The target is a response regulator receiver protein from Chroococcales cyanobacteria, possibly just one domain of the full protein. The site was a mostly helical surface, with nonpolar side chains beside a few charged ones, and the binder was a 114-residue nanobody.

Target sequence: MAGKRVLVIDDDNGIREIIQVTLEIVAGWEVITASSGKEGIVKAQKEQPDLIILDFMMPELDGKATFKQLQANTQTHHIPTIFLTAREVNHEEEELMSSGITGIIHKPFDPPELVRKIEHFLHW

Starting nanobody: DVQLQESGGGLVQAGGSLRLSCAASGSTSSIWARGWWRQAPGKEREFVARIFSDGDTGLADSVKGRFTISIDSAENTLALQMNRLKPEDTAVYYCFALSNPVYWGQGTQVTVSS

The two are predicted to dock like this:
Amino acid sequence: MAGKRVLVIDDDNGIREIIQVTLEIVAGWEVITASSGKEGIVKAQKEQPDLIILDFMMPELDGKATFKQLQANTQTHHIPTIFLTAREVNHEEEELMSSGITGIIHKPFDPPELVRKIEHFLHW
Amino acid sequence: DVQLQESGGGLVQAGGSLRLSCAASGSTSSIWARGWWRQAPGKEREFVARIFSDGDTGLADSVKGRFTISIDSAENTLALQMNRLKPEDTAVYYCFALSNPVYWGQGTQVTVSS
């Protein structure tokens, strides 16, 4: 449980902050944040997190495109990735799961649910 | 709107036990997580344990098997049972309550002598 490093990639300052506080305070995980897909890719390579939480809808480089670049890079393709997605994209879940992601968390989320879903998906 | 008060700290020999308590008052109905962090002298704060309102618990690896976290809902009191204490457990222990925002107690000193 302790000793895990999580990279959160989300352009929304409020969501990024809520996730960071939740994971740090109630799980004791180290949280690294990125406000864009491009920043996230650089930090994933540099910081080698144990998990990437990736927002699906972002300007410029969206979550799907960000994930493709992470998978194409031999230094980051091994890092488990969980998407944050709004309900209206649920019908793409089977396609997303077949793309190699570890899981999907729907927005809006309950903070306790966030921690429990991560623990479930990663067996932490 | 939430006030937290720790108690139960003190001096104990290695191998001994202590039970910390954290009483919560104020607007407590929206608390969804409670727990403990600690800070040793000259060190960064570190997570110790948490409990969700439904009773689901999580503990830091360094304390698993030795510490137990619980809530007495009748007394609105969070507890940390600390067994087989080691000198490295010496720290100020802070309770927290998370309801957005997070609330912190003032801390209680635990000192474990070798």

Numbering runs sequentially along each chain, not by an antibody scheme. All structures and binding effects here were computed, with each outcome reflecting how a structure prediction model judged the interface, and none was measured.

In the starting model, target Ile25 and Val26 lay against the nanobody's framework and CDR3 aromatics. Binder Trp32 and Phe52 reached toward target Pro112, while charged CDR2 residues faced target Arg116 and Glu119. Each trial altered the working design, meaning the best nanobody so far, and was compared with it.

Trial 1 combined p.Asp56Ser and p.Gly58Pro in CDR2, and predicted affinity decreased sharply. Asp56 had formed a salt bridge with target Arg116, and Gly58 had grazed target Met1. The variant could not be placed reliably on the target. Losing the charge pair or restricting the backbone with proline might explain that, but the two were not separated.

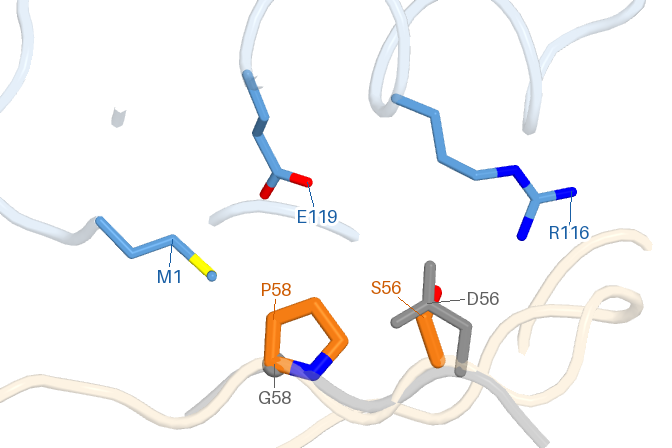
Binder p.Asp56Ser and p.Gly58Pro overlaid on the earlier pose near target Met1, Arg116 and Glu119, with old side chains gray, new ones orange and target residues blue. Each close-up shows one of several predicted models, with close polar atoms joined by dashes; the text goes by what most predictions agree on, which may be fewer bonds.

Trial 2 made p.Val102Ile in CDR3, which decreased predicted affinity. Valine had only brushed target Ile25, whereas isoleucine rested against it, but binder Phe96 lost contact with target Val26. The extra carbon may have bought one contact at a neighbor's expense.

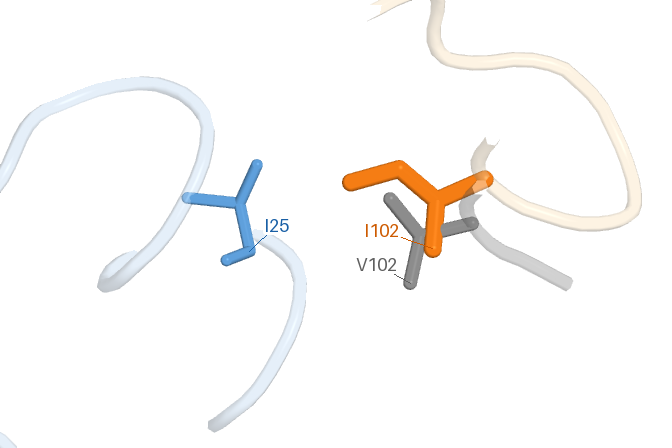
Binder p.Val102Ile beside target Ile25.

In trial 3, p.Phe52Ser with p.Asp56Lys gave a large decrease in predicted affinity. Phe52 of CDR2 had covered target Val26, Pro112, Val115 and Arg116, and no dependable pose emerged for the variant. Serine removed a broad nonpolar surface, while lysine put a positive charge where an acid had paired with target Arg116. Either could have been responsible.

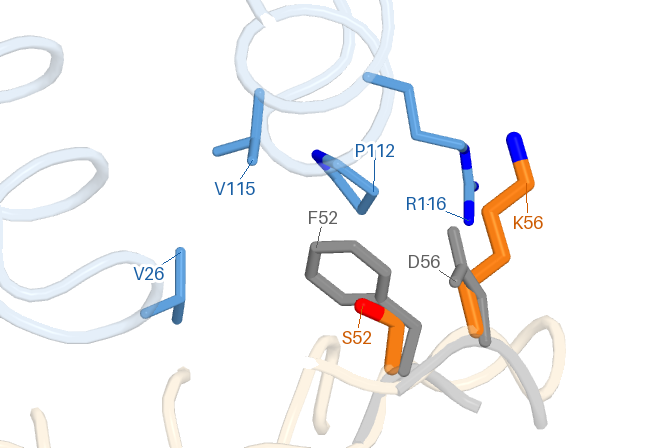
Binder p.Phe52Ser and p.Asp56Lys overlaid on the earlier pose, with target Val26, Pro112, Val115 and Arg116.

Trial 4 introduced p.Phe96Arg in CDR3, and predicted affinity fell steeply. The phenyl ring had sat against target Ile25 and Val26, and with arginine the model settled on no convincing complex. Those aliphatic side chains cannot compensate a charge for the water it sheds, which probably made arginine costly here.

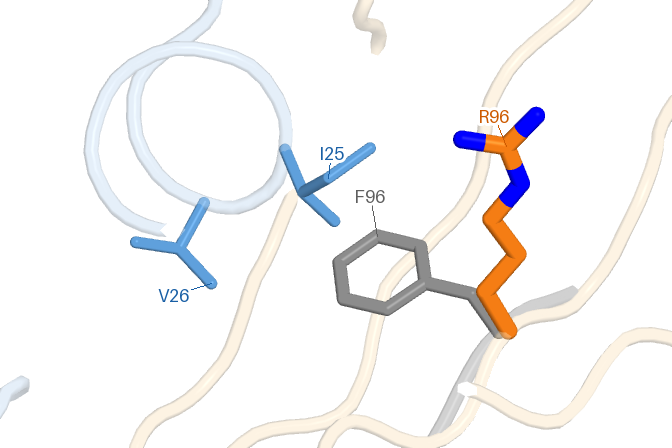
Binder p.Phe96Arg overlaid on the earlier pose at target Ile25 and Val26.

With p.Phe96Asn, in trial 5, predicted affinity decreased. The complex still formed in the model, but asparagine only skimmed target Ile25 and did not reach Val26. Binder Trp37 picked up a contact with target Glu24, which did not make up the difference. A small neutral amide seemed less disruptive than arginine, though still a poor replacement for a nonpolar ring.

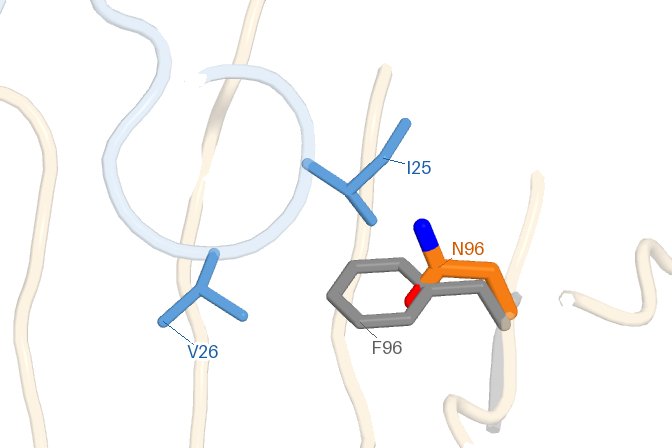
Binder p.Phe96Asn near target Ile25 and Val26.

Trial 6 made p.Asp56Tyr, and predicted affinity increased. In place of aspartate's salt bridge to target Arg116, tyrosine lay against that arginine and hydrogen-bonded to target Glu119. Binder Phe52 lost its own contact with the arginine. An aromatic face suits arginine's flat guanidinium group and a hydroxyl suits a carboxylate, so engaging both probably outweighed the lost charge pair. Tyr56 entered the working design.

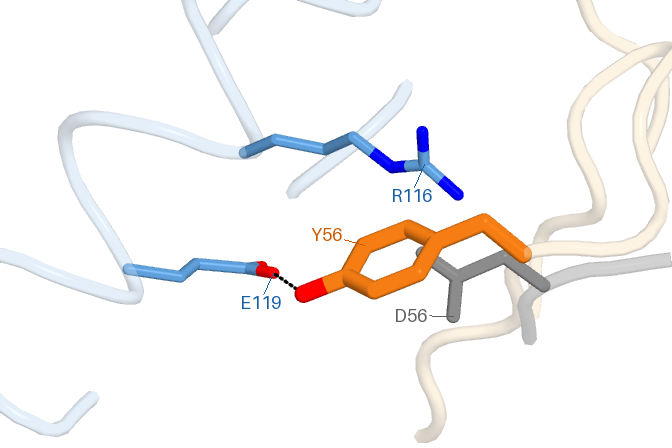
Binder p.Asp56Tyr with target Arg116 and Glu119.

In trial 7, p.Arg50Leu in CDR2 caused a large drop in predicted affinity. Arg50 had pressed against target Val26, hydrogen-bonded to its backbone and formed a salt bridge with target Glu119. The leucine variant had no trustworthy placement. Leucine can offer nonpolar contact but neither polar interaction, which suggests that these helped fix the nanobody's position.

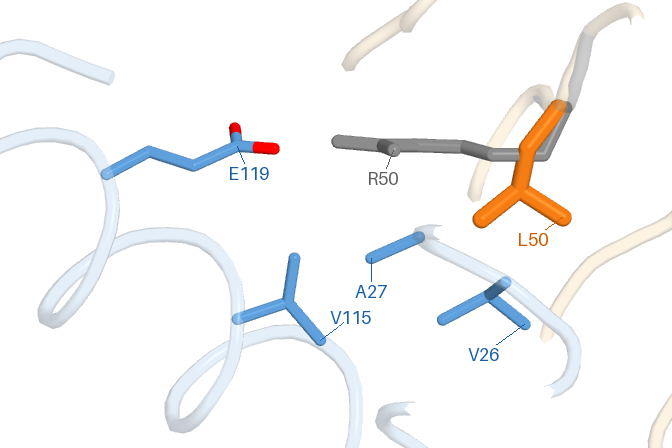
Binder p.Arg50Leu overlaid on the earlier pose, with target Val26, Ala27, Val115 and Glu119.

Trial 8 brought p.Leu98Phe into CDR3 and increased predicted affinity. Leucine had made only glancing contact with target Val21, Thr22 and Val26, while phenylalanine settled against Val21, Ile25 and Val26. The larger ring apparently filled space over this hydrophobic patch that leucine had left loose. Phe98 was kept alongside Tyr56.

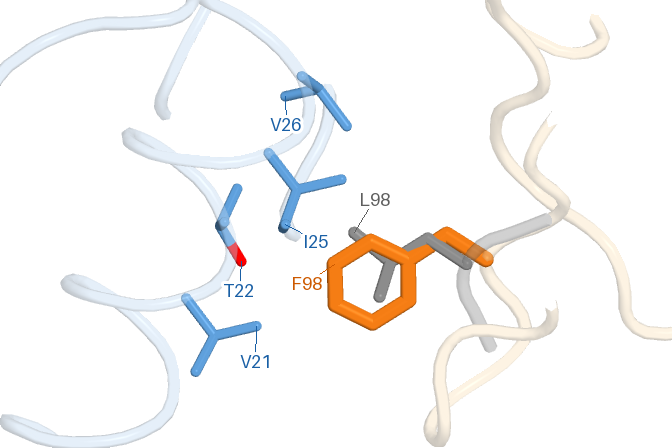
Binder p.Leu98Phe among target Val21, Thr22, Ile25 and Val26.

Trial 9 was p.Tyr56Arg, for which predicted affinity decreased greatly. Tyrosine had engaged both target Arg116 and Glu119, but the arginine variant yielded no credible binding geometry. Although arginine could in principle pair with the glutamate, it would also sit beside the target's own arginine, so repulsion is a plausible cause.

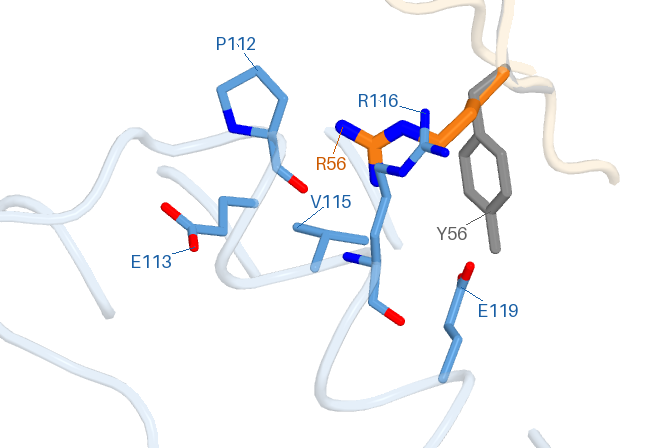
Binder p.Tyr56Arg overlaid on the earlier pose, with target Pro112, Glu113, Val115, Arg116 and Glu119.

The substitution in trial 10, p.Asp54Ala in CDR2, lowered predicted affinity by a wide margin. Asp54 had formed a salt bridge with target Arg116, whereas alanine made no persistent contact, and binder Phe96 also slipped off target Val26. With tyrosine at 56, Asp54 had supplied the only remaining salt bridge to that arginine, which may explain the size of the loss.

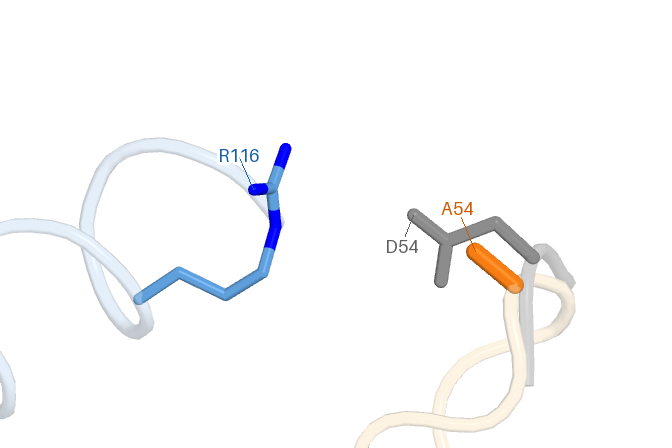
Binder p.Asp54Ala near target Arg116.

Trial 11 made p.Phe52Lys, and predicted affinity decreased sharply. In the working design the ring covered target Val26, Pro112 and Val115, and with lysine the pose became uncertain. A flexible, charged chain is presumably a poor cover for these nonpolar residues, especially with target Arg116 nearby. Unlike trial 3, this isolated position 52.

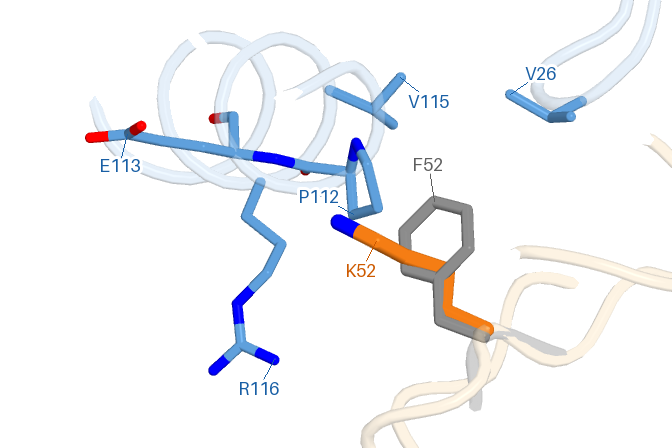
Binder p.Phe52Lys overlaid on the earlier pose, with target Val26, Pro112, Glu113, Val115 and Arg116.

Trial 12 paired p.Leu59Phe in CDR2 with p.Pro101Ala in CDR3, and predicted affinity increased. Neither position touched the target consistently before or after, so the contacts do not explain the result. An effect on loop conformation is conceivable, but neither substitution can be credited alone. Both joined the working design.

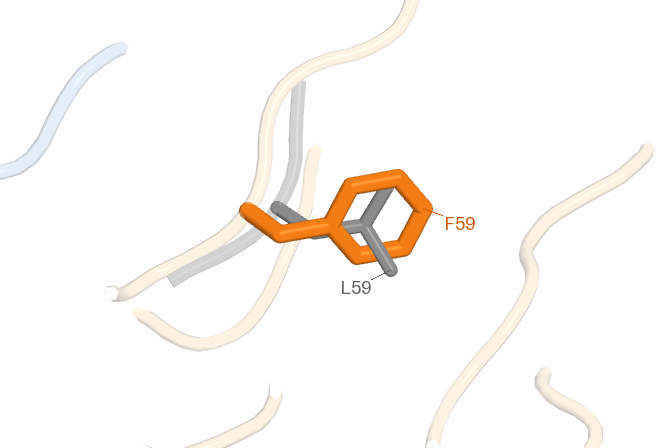
Binder p.Leu59Phe, with no target residue close enough to be drawn.

In trial 13, p.Tyr56Phe decreased predicted affinity. The ring still lay against target Arg116, but the hydrogen bond to target Glu119 was gone. Elsewhere, binder Phe52 regained contact with Arg116, and binder Trp37 lost contact with target Gly28. Since the two side chains differ only by a hydroxyl, that hydrogen bond probably contributed to tyrosine's advantage.

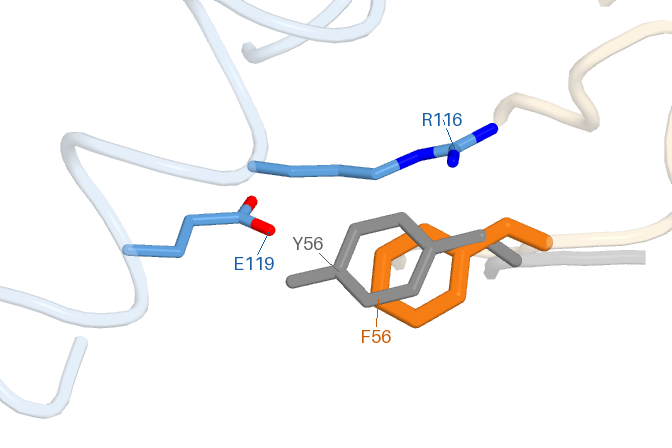
Binder p.Tyr56Phe with target Arg116 and Glu119.

Trial 14 made p.Tyr56Trp, and predicted affinity went down. Tryptophan preserved the contact with target Arg116 but made no hydrogen bond to target Glu119. Its indole does carry a donor, though in a different place from tyrosine's hydroxyl. Donor placement therefore seemed to matter more than ring size.

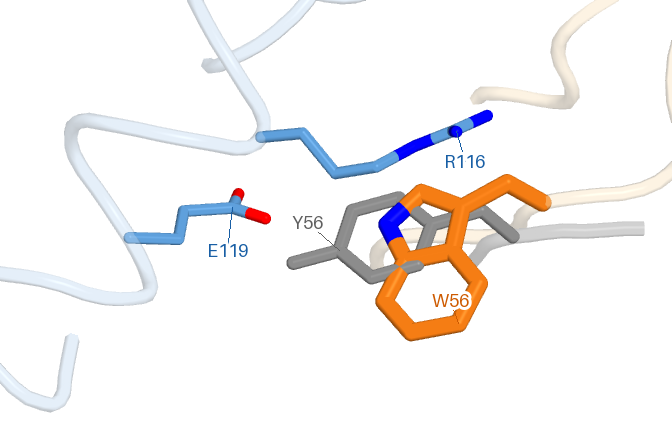
Binder p.Tyr56Trp with target Arg116 and Glu119.

For p.Tyr56Gly, in trial 15, predicted affinity decreased. Glycine kept neither of tyrosine's contacts with target Arg116 and Glu119. Binder Phe52 moved back into contact with the arginine, and binder Phe96 lost target Val26. Having no side chain here cost less than having arginine in trial 9, consistent with a positive charge being actively unfavorable.

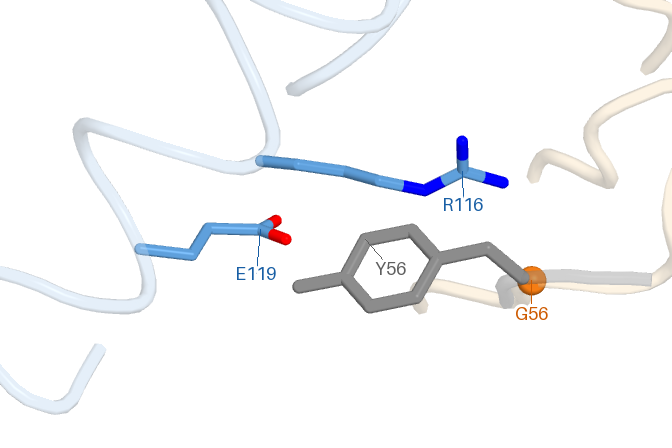
Binder p.Tyr56Gly near target Arg116 and Glu119.

Trial 16 combined p.Phe52Asn with p.Val102Trp and produced a large decrease in predicted affinity. Phe52 had covered target Val26, Pro112 and Val115, and Val102 by this stage rested against target Ile25. The model could not position the variant with confidence. Losing the ring at 52 fits the earlier results there, but tryptophan might also have crowded 102, so the cause remained ambiguous.

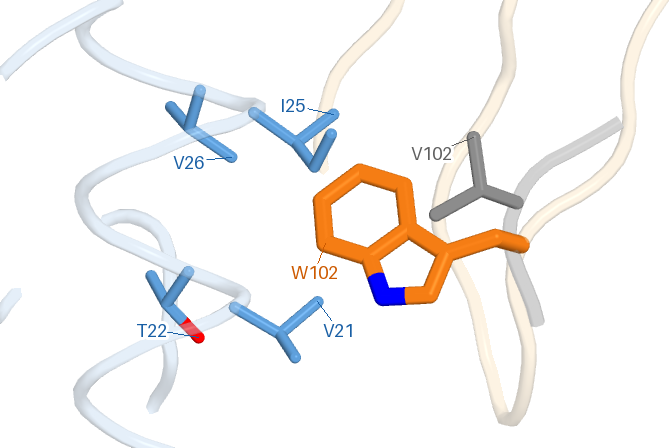
Binder p.Val102Trp with target Val21, Thr22, Ile25 and Val26.

Trial 17 put p.Trp32His in CDR1 together with p.Val102Arg, and predicted affinity decreased steeply. Tryptophan had spanned target Val26, Pro111 and Pro112, of which histidine retained only Pro112. Arg102 kept valine's contact with target Ile25 and added Val21. Binder Ala33 gained contact with target Val26 while binder Phe96 lost it. Both the smaller ring and a charge on the hydrophobic patch could have hurt, in unknown proportions.

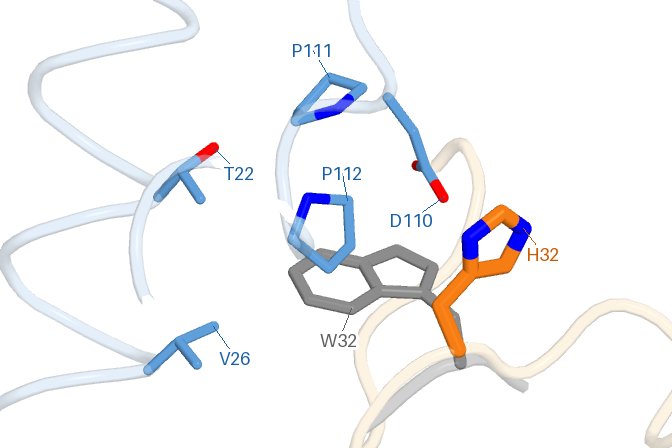
Binder p.Trp32His with target Thr22, Val26, Asp110, Pro111 and Pro112.

In trial 18, p.Trp32Leu decreased predicted affinity. Like histidine, leucine reached only target Pro112, giving up Val26 and Pro111. Binder Ala33 came against target Val26, and binder Phe98 gained target Pro111 but lost Val21 and Ile25. Hydrophobicity alone seemed insufficient: the broad indole probably both bridged the two helices and helped keep Phe98 in place.

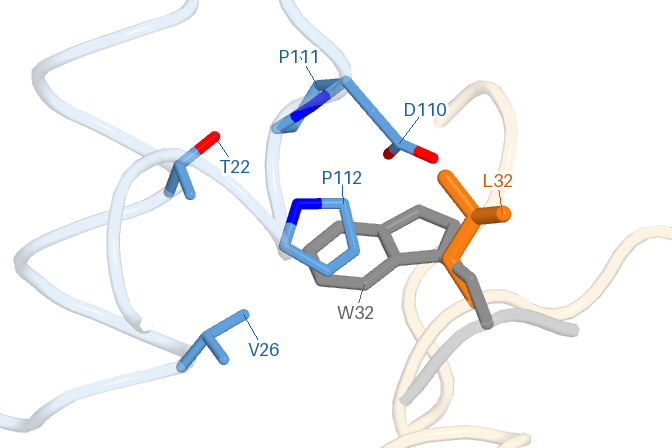
Binder p.Trp32Leu with target Thr22, Val26, Asp110, Pro111 and Pro112.

The best design overall was the one from trial 12, carrying p.Asp56Tyr, p.Leu59Phe, p.Leu98Phe and p.Pro101Ala. Its predicted affinity was far higher than the starting nanobody's, and its interface was modelled with confidence.

Final nanobody: DVQLQESGGGLVQAGGSLRLSCAASGSTSSIWARGWWRQAPGKEREFVARIFSDGYTGFADSVKGRFTISIDSAENTLALQMNRLKPEDTAVYYCFAFSNAVYWGQGTQVTVSS

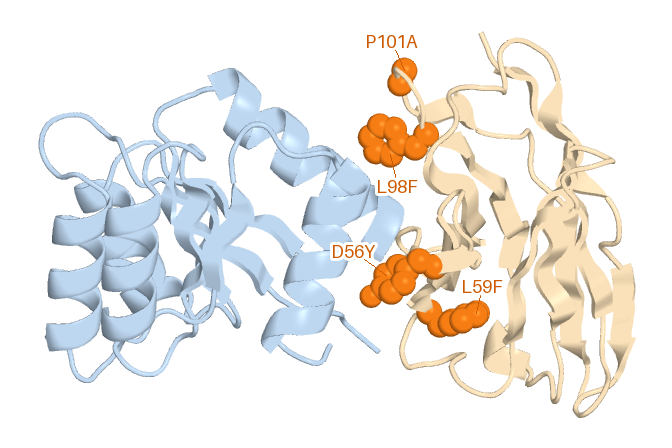
The whole final complex, with the target pale blue, the binder pale orange and side chains that differ from the start as orange spheres.

Overall, the predictions favored broad aromatic coverage of the hydrophobic surface around target Ile25 and Val26. On the binder, that meant phenylalanine at 96 and 98, with Phe98 also reaching target Val21 and Thr22 in the final model. Tryptophan at 32 and phenylalanine at 52 extended the cover toward target Pro111, Pro112 and Val115. Framework Trp37, Phe47 and Trp104 completed this face, with Trp37 hydrogen-bonding to the backbone of target Ile25, although none of the three was varied.

At the charged edge, the predictions favored specific partners on the binder: arginine at 50 for target Glu119 and the Val26 backbone, aspartate at 54 for target Arg116, and tyrosine at 56 to lie against that arginine while hydrogen-bonding to Glu119. Binder Phe59 and Ala101 were favored as a pair, for no visible reason. The things to avoid, by these predictions, were smaller or polar replacements for the rings at 32, 52 and 96, a positive charge at 52, 56 or 96, and loss of the salt bridges from 50 and 54. Extra bulk also called for caution at 102, where no variant with a larger side chain improved on valine.